Interface mutations in a minibinder designed against ribonuclease VapC22

The starting design is a 66-residue minibinder that lays its first helix across the bacterial ribonuclease VapC22, with further contacts from its second helix. All structures and effects on binding described here are computational predictions, not measurements.

Target sequence: MKFVLDTHTWFWSLADWHALPPRARTVLSNPRHAPFGLAAISLWELAKLVEKGRITLTIPVSEWIRRAQDPDLITILPLTGQVAIDSTTLPDGFHSDPADELIIATARLHNATLITADKRIQRYGSVKTLWA

Starting binder sequence: MIYEIKFGDFDFEFDADEDNKEEVKAYFKSAKKRIKLYASLNNISEEEAFDAVQDNIDDVIEALDQ

Modelled complex:
């Protein structure tokens, strides 16, 4: 597995394609990179963003999440004990909300490039990132 | 060589050489699946979803050669 999506990248790829910059769109369109990794915590994070009104869906969130898990496109990467431990010991004291920390730890465990718009994560340096 | 891709009411053609024709075909097969999923998730027609996710084919071919 070469790439892991963060929650917003996953959402935009399925709901707002042109919110992605051209390089991210090109990578996501390339079938030789599929399936893309998605940390299990991103399913929860999307549901929370909808609950908080930060994302609005045209169908119920449970149905959206169910349909969005196409195994040809996405592989769900489990929240293992190792991921949980690693998320609390990220190098150089990267501290953010728990979802970001778990996503970074997941990408690191799989030695994958994290596709993320988040500039703090891009500058963090101890996880490979791709955006623009 | 000219290849034709048909998706619902959409037809389009592209010119691909021997070095990348199978990658271009695979891209469009994957694109059809993405379009159907996008339409389903956003409760829009496949025609609307196609317009929403359409990329410039030349840029895609160039990037596939990277």
């Amino acid at each position: 597995m070469k790439f892991v999506l963060d929650t917003h990248t996953w959402f935009w790829s399925l709901a707002d394609w042109h919110a992605l910059p051209p390089r991210a769109r090109t990578v996501l369109s390339n079938p030789r990179h599929a399936p893309f990794g998605l940390a299990a915590i991103s399913l929860w994070e999307l549901a929370k963003l909808v609950e908080k009104g930060r994302i609005t869906l045209t169908i119920p969130v449970s149905e959206w999440i169910r349909r969005a898990q196409d195994p040809d496109l996405i592989t769900i990467l489990p929240l293992t004990g190792q991921v949980a431990i690693d998320s609390t010991t990220l190098p150089d004291g990267f501290h953010s909300d728990p979802a970001d920390e778990l996503i970074i730890a997941t990408a690191r465990l799989h030695n994958a490039t994290l596709i993320t718009a988040d500039k703090r994560i891009q500058r963090y340096g101890s996880v490979k990132t791709l955006w623009a | 060589m000219i290849y034709e891709i048909k998706f619902g009411d959409f037809d389009f053609e592209f010119d691909a050489d021997e070095d990348n024709k199978e990658e271009v075909k695979a891209y469009f097969k994957s694109a059809k699946k993405r379009i159907k999923l996008y339409a389903s998730l956003n409760n829009i027609s496949e025609e609307e979803a196609f317009d929403a996710v359409q990329d410039n084919i030349d840029d895609v071919i160039e990037a596939l050669d990277q």

Along helix 1, binder E23 and K33 form salt bridges with target R32 and D72, respectively, while binder Y27 and S30 lie against target P31. Binder R34, L37, Y38 and L41 cover a largely nonpolar patch that includes target L14, A15, W17 and W64, and binder S40 and N42 hydrogen-bond to target R67 and T58. From helix 2, binder V53 touches target W17 and binder D55 pairs with target R25. All mutations are in the binder. Each design is made from, and compared with, the best one so far, called the reference.

The design with V53I and D55S, both in helix 2, ranks level with the starting sequence. The larger isoleucine rests against target W17 just as the valine does. Serine gives up the salt bridge to target R25 and only grazes that area, which suggests that this exposed charge pair contributes little. The reference is unchanged.

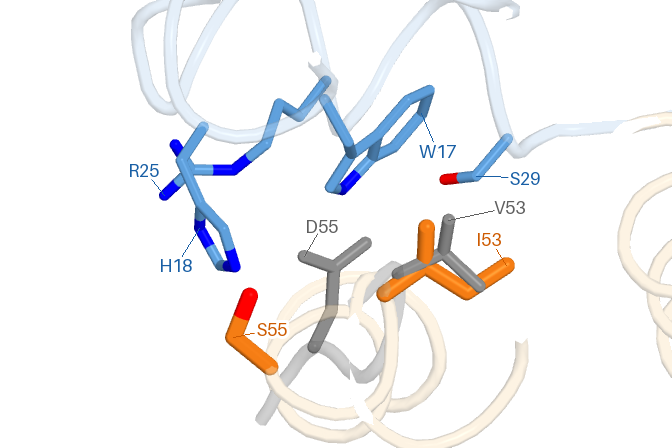
V53I and D55S near target W17, H18, R25 and S29, with old side chains in gray, new ones in orange and target residues in blue. Dashes in these pictures mark polar contacts in a single prediction; a bond that most other predictions lack is treated as absent in the text.

S30Y, in helix 1, is favored by the calculation. The serine touches only target P31, whereas the tyrosine also reaches target S29, N30, A34 and L73. Nearby, binder K33 gains contact with target L73. The aromatic ring probably fills space that serine leaves empty, burying nonpolar surface on the proline, alanine and leucine. This design becomes the reference.

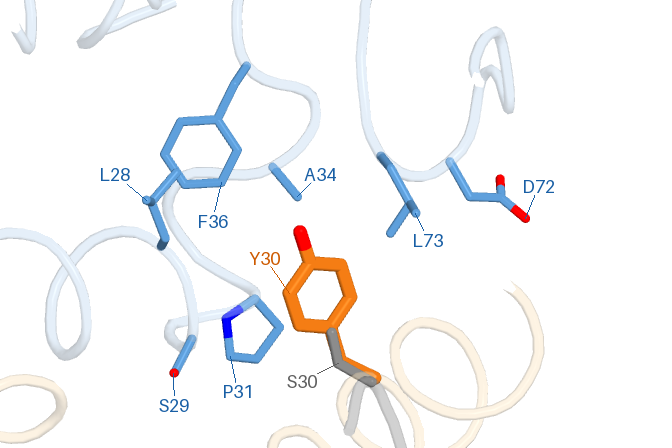
S30Y among target L28, S29, P31, A34, F36, D72 and L73.

Combining R34E in helix 1 with L64Q in helix 2 is predicted to be harmful. Binder R34 lies against target W17 and S29, but the shorter glutamate merely brushes target L28, S29 and L73. Binder L64 touches target R32 and makes a backbone hydrogen bond to it, and both interactions vanish with glutamine. Arginine generally suits a tryptophan ring better than a carboxylate does, but either mutation could account for the loss. Neither is kept.

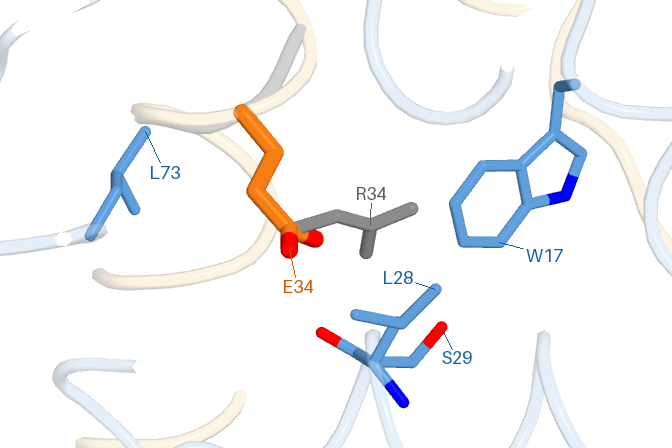
R34E beside target W17, L28, S29 and L73.

Y27H leaves the ranking essentially unchanged. The tyrosine in helix 1 covers target S29 and P31, and the histidine retains only P31, while binder N56 picks up a hydrogen bond to target S29. A smaller ring appears sufficient over the proline in this setting. The S30Y design remains the reference.

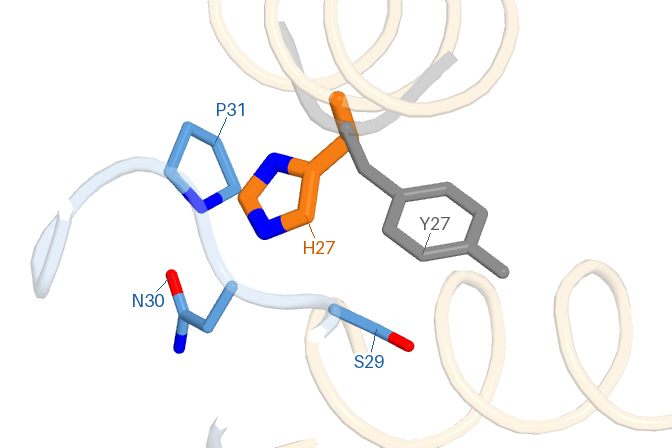
Y27H next to target S29, N30 and P31.

The pair F10L and F12L is predicted to be harmless. Both positions lie in strand 2 of the binder, and in this pose neither makes lasting contact with the target as phenylalanine or as leucine. Exchanging one hydrophobic side chain for another away from the interface would be expected to matter little. The mutations are not adopted.

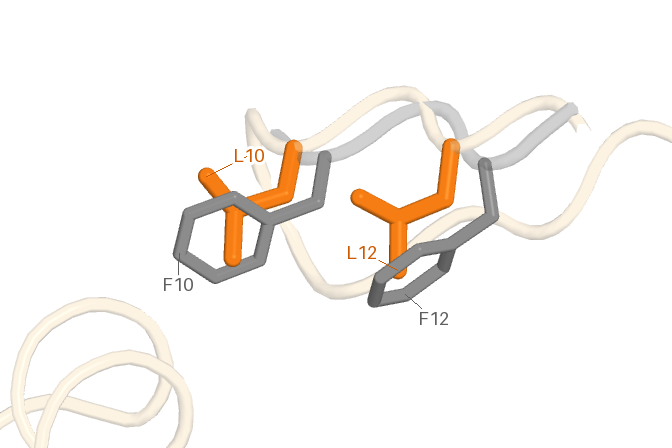
F10L and F12L, with no target residue close enough to be drawn.

With K33R and Y38F together in helix 1, the design ranks neither better nor worse. Arginine reproduces the lysine's salt bridges to target D70 and D72, as expected of a second long, positive side chain. Phenylalanine stays against target L14 and A15 but loses contact with target S13 and W17, along with the tyrosine's hydrogen bonds to the backbone of target A15, D16 and W17. Those bonds seem dispensable, unless the arginine offsets their loss. The reference stands.

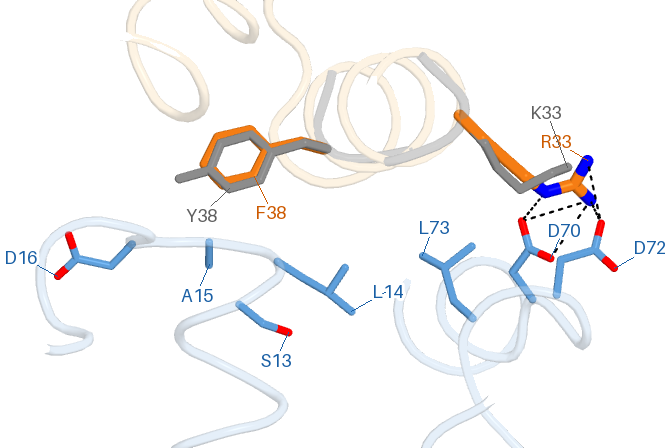
K33R and Y38F with target S13, L14, A15, D16, D70, D72 and L73.

The calculation is indifferent to D51H. This position in helix 2 has no persistent contact with the target before or after the mutation, so removing its negative charge has no evident bearing on the interface. Aspartate is retained.

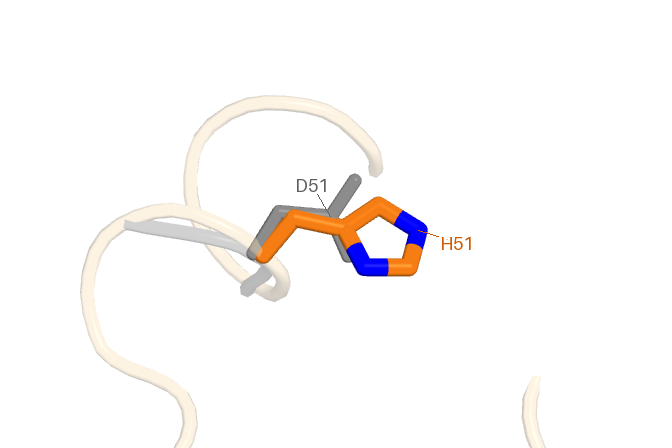
D51H, with no target residue near enough to be shown.

F12L alone is likewise neutral. Neither side chain engages the target from strand 2, in agreement with the earlier design that paired it with F10L. It is not carried forward.

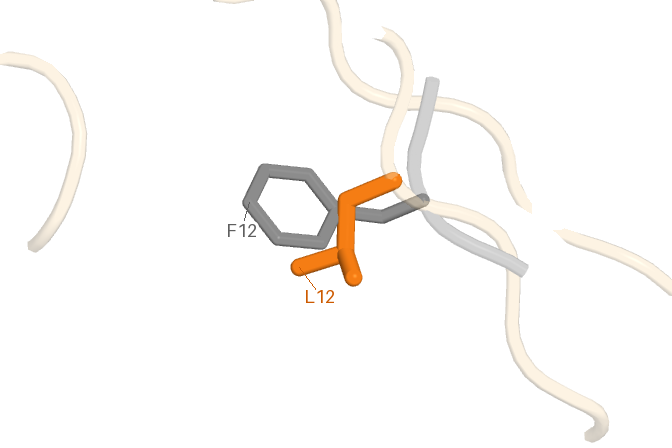
F12L, with no target residue within drawing distance.

L37V, in helix 1, ranks about the same as the reference. The leucine reaches target L14 and R67, whereas the shorter, branched valine sits against target D70 and L73. One hydrophobic partner is traded for another, which may explain the even result. Leucine stays.

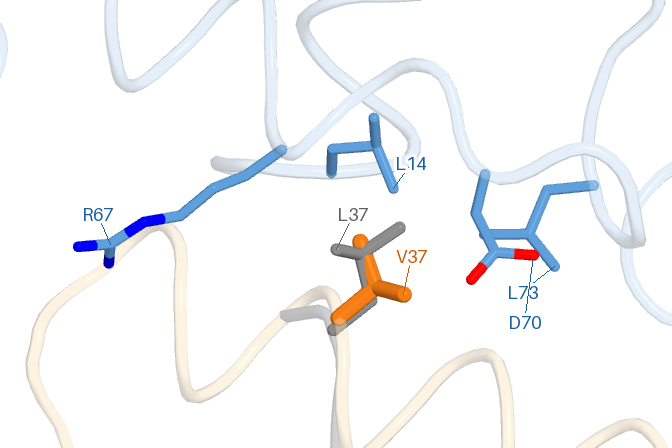
L37V between target L14, R67, D70 and L73.

A design carrying A26L and N56Y ranks better. In helix 1, alanine hardly reaches target P31, but leucine lies against both P31 and R32 of the target. Position 56, in helix 2, has no stable target contact as either residue. The binder also settles into a different pose, which brings strand 2 into the interface: binder D11 makes a backbone hydrogen bond to target W17, and binder F12 meets target S29. Binder R34 loses its contacts with those same target residues. The added nonpolar contact at position 26 is a plausible cause, but the gain cannot be assigned to one mutation. Both enter the reference.

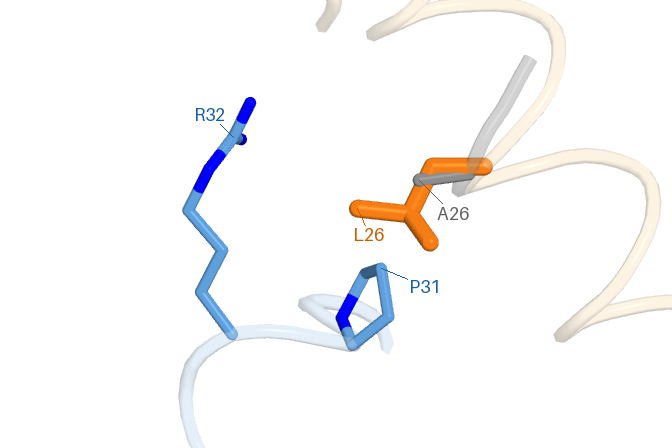
A26L beside target P31 and R32.

On this new reference, K33R has no appreciable effect. Arginine keeps the salt bridges to target D70 and D72 and gives up only the lysine's contact with target L73. Either positive residue appears to suit this acidic loop, and lysine is retained.

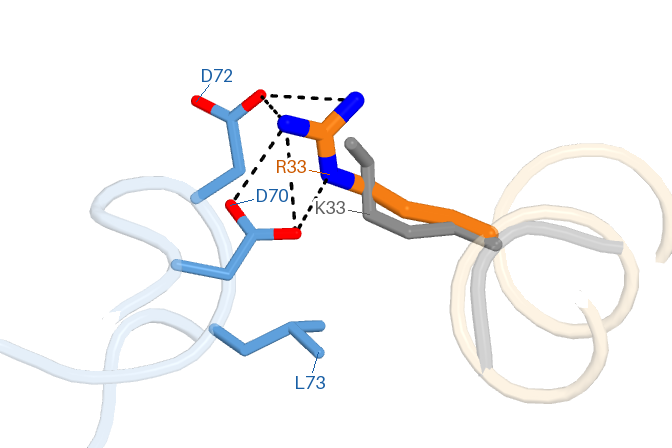
K33R facing target D70, D72 and L73.

D11N is predicted to be harmless. The aspartate in strand 2 touches target H18 and makes a backbone hydrogen bond to target W17, while the asparagine is only marginally in contact with either. The contacts do not explain why this looser fit goes unpenalized. The reference is unchanged.

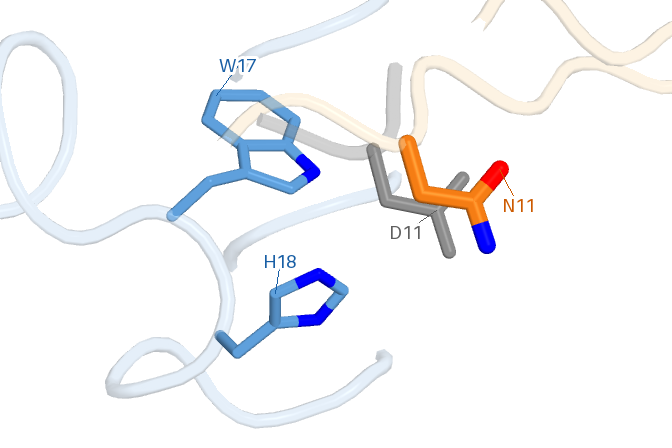
D11N near target W17 and H18.

For L37I, the ranking again holds steady. Like valine, isoleucine leaves target L14 for target D70 and L73. Both side chains branch close to the backbone, which may steer them the same way, and the site seems to accept any of these aliphatic residues. The mutation is not kept.

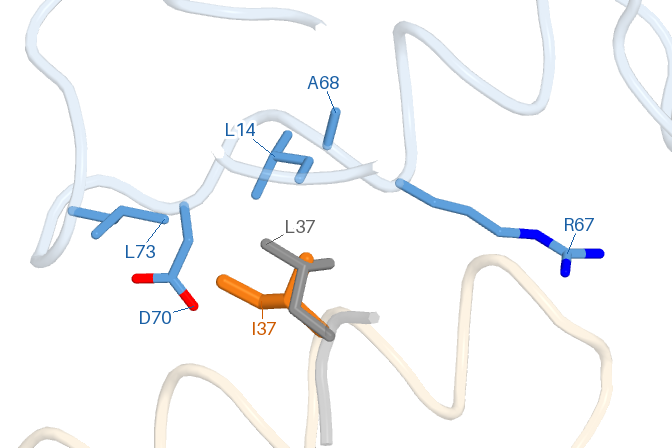
L37I among target L14, R67, A68, D70 and L73.

F12Y is predicted to be helpful. The phenylalanine in strand 2 contacts target S29, but the tyrosine lies against target W17. Its neighbors rearrange as well: binder F10 gains target L14 and A15, and the backbone hydrogen bond of binder D11 moves from target W17 to H18. Binder Y30 and L41 lose hydrogen bonds elsewhere. No bond is evident for the new hydroxyl, so the benefit may come from aromatic contact with the tryptophan and better seating of the strand. This design becomes the reference.

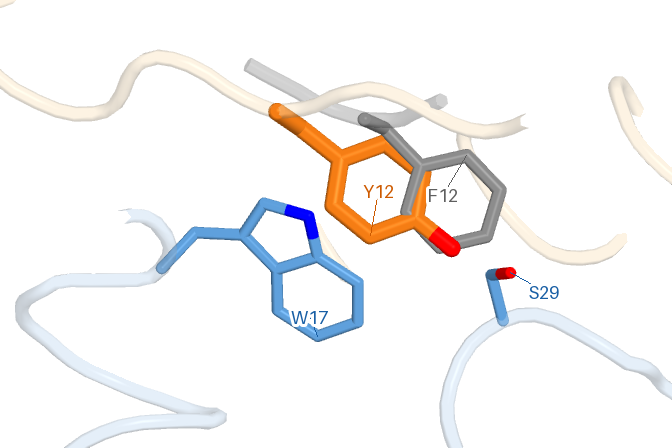
F12Y with target W17 and S29.

The calculation disfavors F10L combined with L37V. Binder F10 now covers target L14, A15 and W17, and leucine holds none of these contacts. Binder E13, on the same strand, also loses its backbone hydrogen bond to target W17. Valine at position 37 again moves from target L14 to D70 and L73. Each mutation was tolerated before strand 2 joined the interface. Loss of the F10 ring is the likelier cause, although this design does not isolate it. Both are dropped.

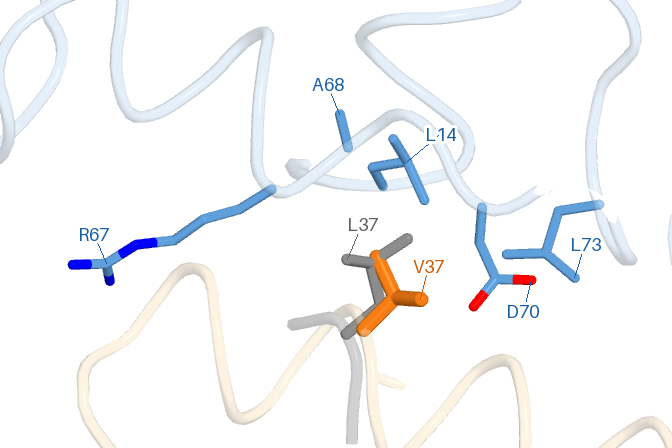
L37V alongside target L14, R67, A68, D70 and L73.

N42M ranks far worse. The asparagine at the end of helix 1 hydrogen-bonds to target T58, whereas methionine has no comparable polar group and only skims the threonine. Strand 2 is also disturbed: binder F10 loses target A15, and the backbone hydrogen bonds from binder D11 and E13 to target H18 and W17 give way to different pairings. The short amide may therefore help position the whole binder. Asparagine stays.

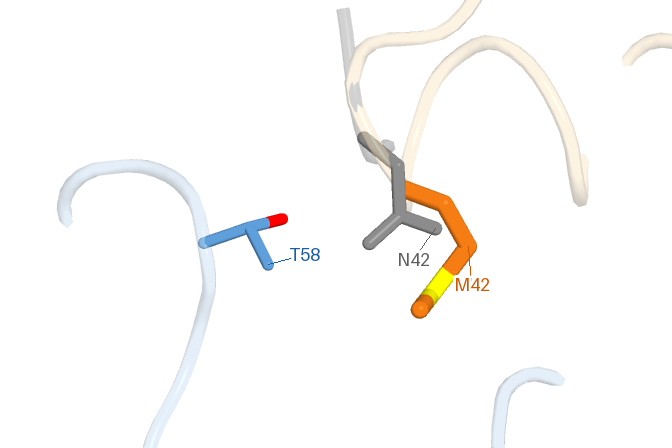
N42M next to target T58.

Y12I is strongly disfavored. Isoleucine still touches target W17, but binder F10 loses target L14 and A15, and binder D11 loses its backbone hydrogen bond to target H18. These are the contacts that arrived with tyrosine. Simply reaching the tryptophan thus seems insufficient, and tyrosine may seat the strand in a way that neither isoleucine nor phenylalanine does. The reference keeps Y12.

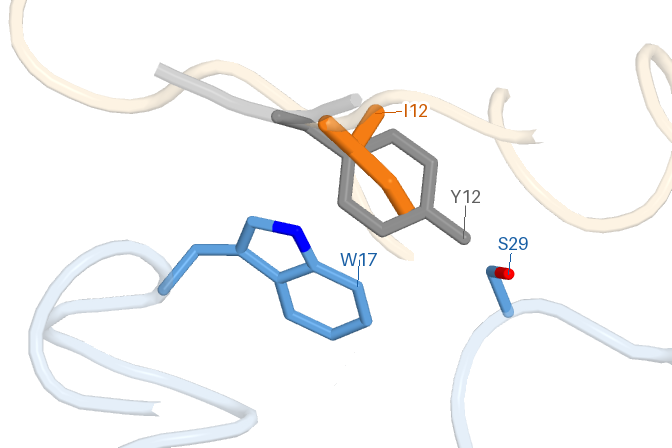
Y12I near target W17 and S29.

Y27H together with A52E ranks worse. Histidine in helix 1 keeps target P31 but gives up target S29 and N30, and the salt bridge between binder E23 and target R32 disappears. Position 52, in helix 2, stays clear of the target as alanine or glutamate. Y27H was harmless in the earlier pose, so either the tyrosine matters more now or the glutamate acts indirectly. Neither mutation is kept.

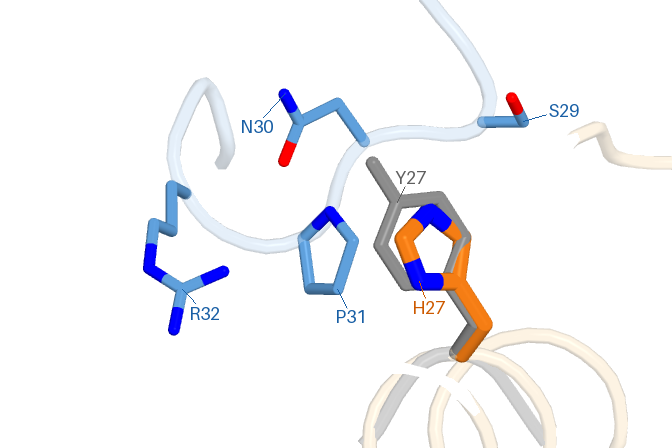
Y27H with target S29, N30, P31 and R32.

The best design overall carries F12Y, A26L, S30Y and N56Y. It ranks far better than the starting design, and its interface is predicted with confidence.

Final binder sequence: MIYEIKFGDFDYEFDADEDNKEEVKLYFKYAKKRIKLYASLNNISEEEAFDAVQDYIDDVIEALDQ

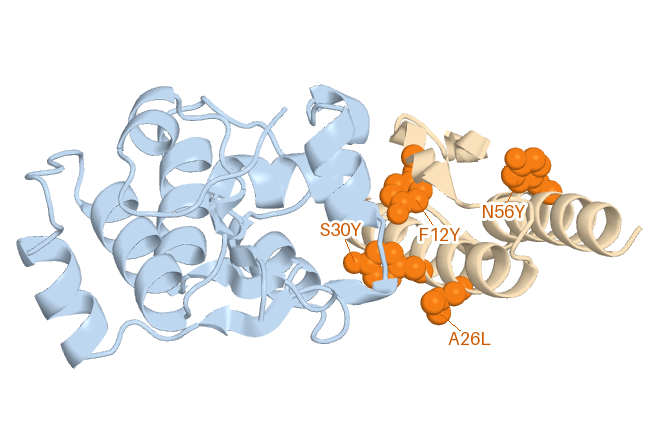
The final complex, with the target in pale blue, the binder in pale orange and side chains that differ from the start as orange spheres.

The predictions favor a binder that covers two nonpolar areas of VapC22. Around target P31 and L73, they favor a large aromatic residue at binder position 30, accompanied by Y27 and L26, the latter tested only together with N56Y. Around target L14, A15 and W17, they favor tyrosine at position 12 and probably phenylalanine at position 10, on a strand whose backbone bonds to target W17 and H18. Binder Y38 and L41 complete this patch, and position 37 accepts leucine, isoleucine or valine.

At the polar margins, the predictions favor asparagine at binder position 42 for target T58 and accept lysine or arginine at position 33 for target D70 and D72. Binder E13 and E23 pair with target R25 and R32, and binder R34 bonds to the backbone of target S13 and L28. The clearest mutations to avoid are N42M and Y12I. The pairs R34E with L64Q, F10L with L37V, and Y27H with A52E are also disfavored, and a mutation tolerated in one pose may not remain harmless in another.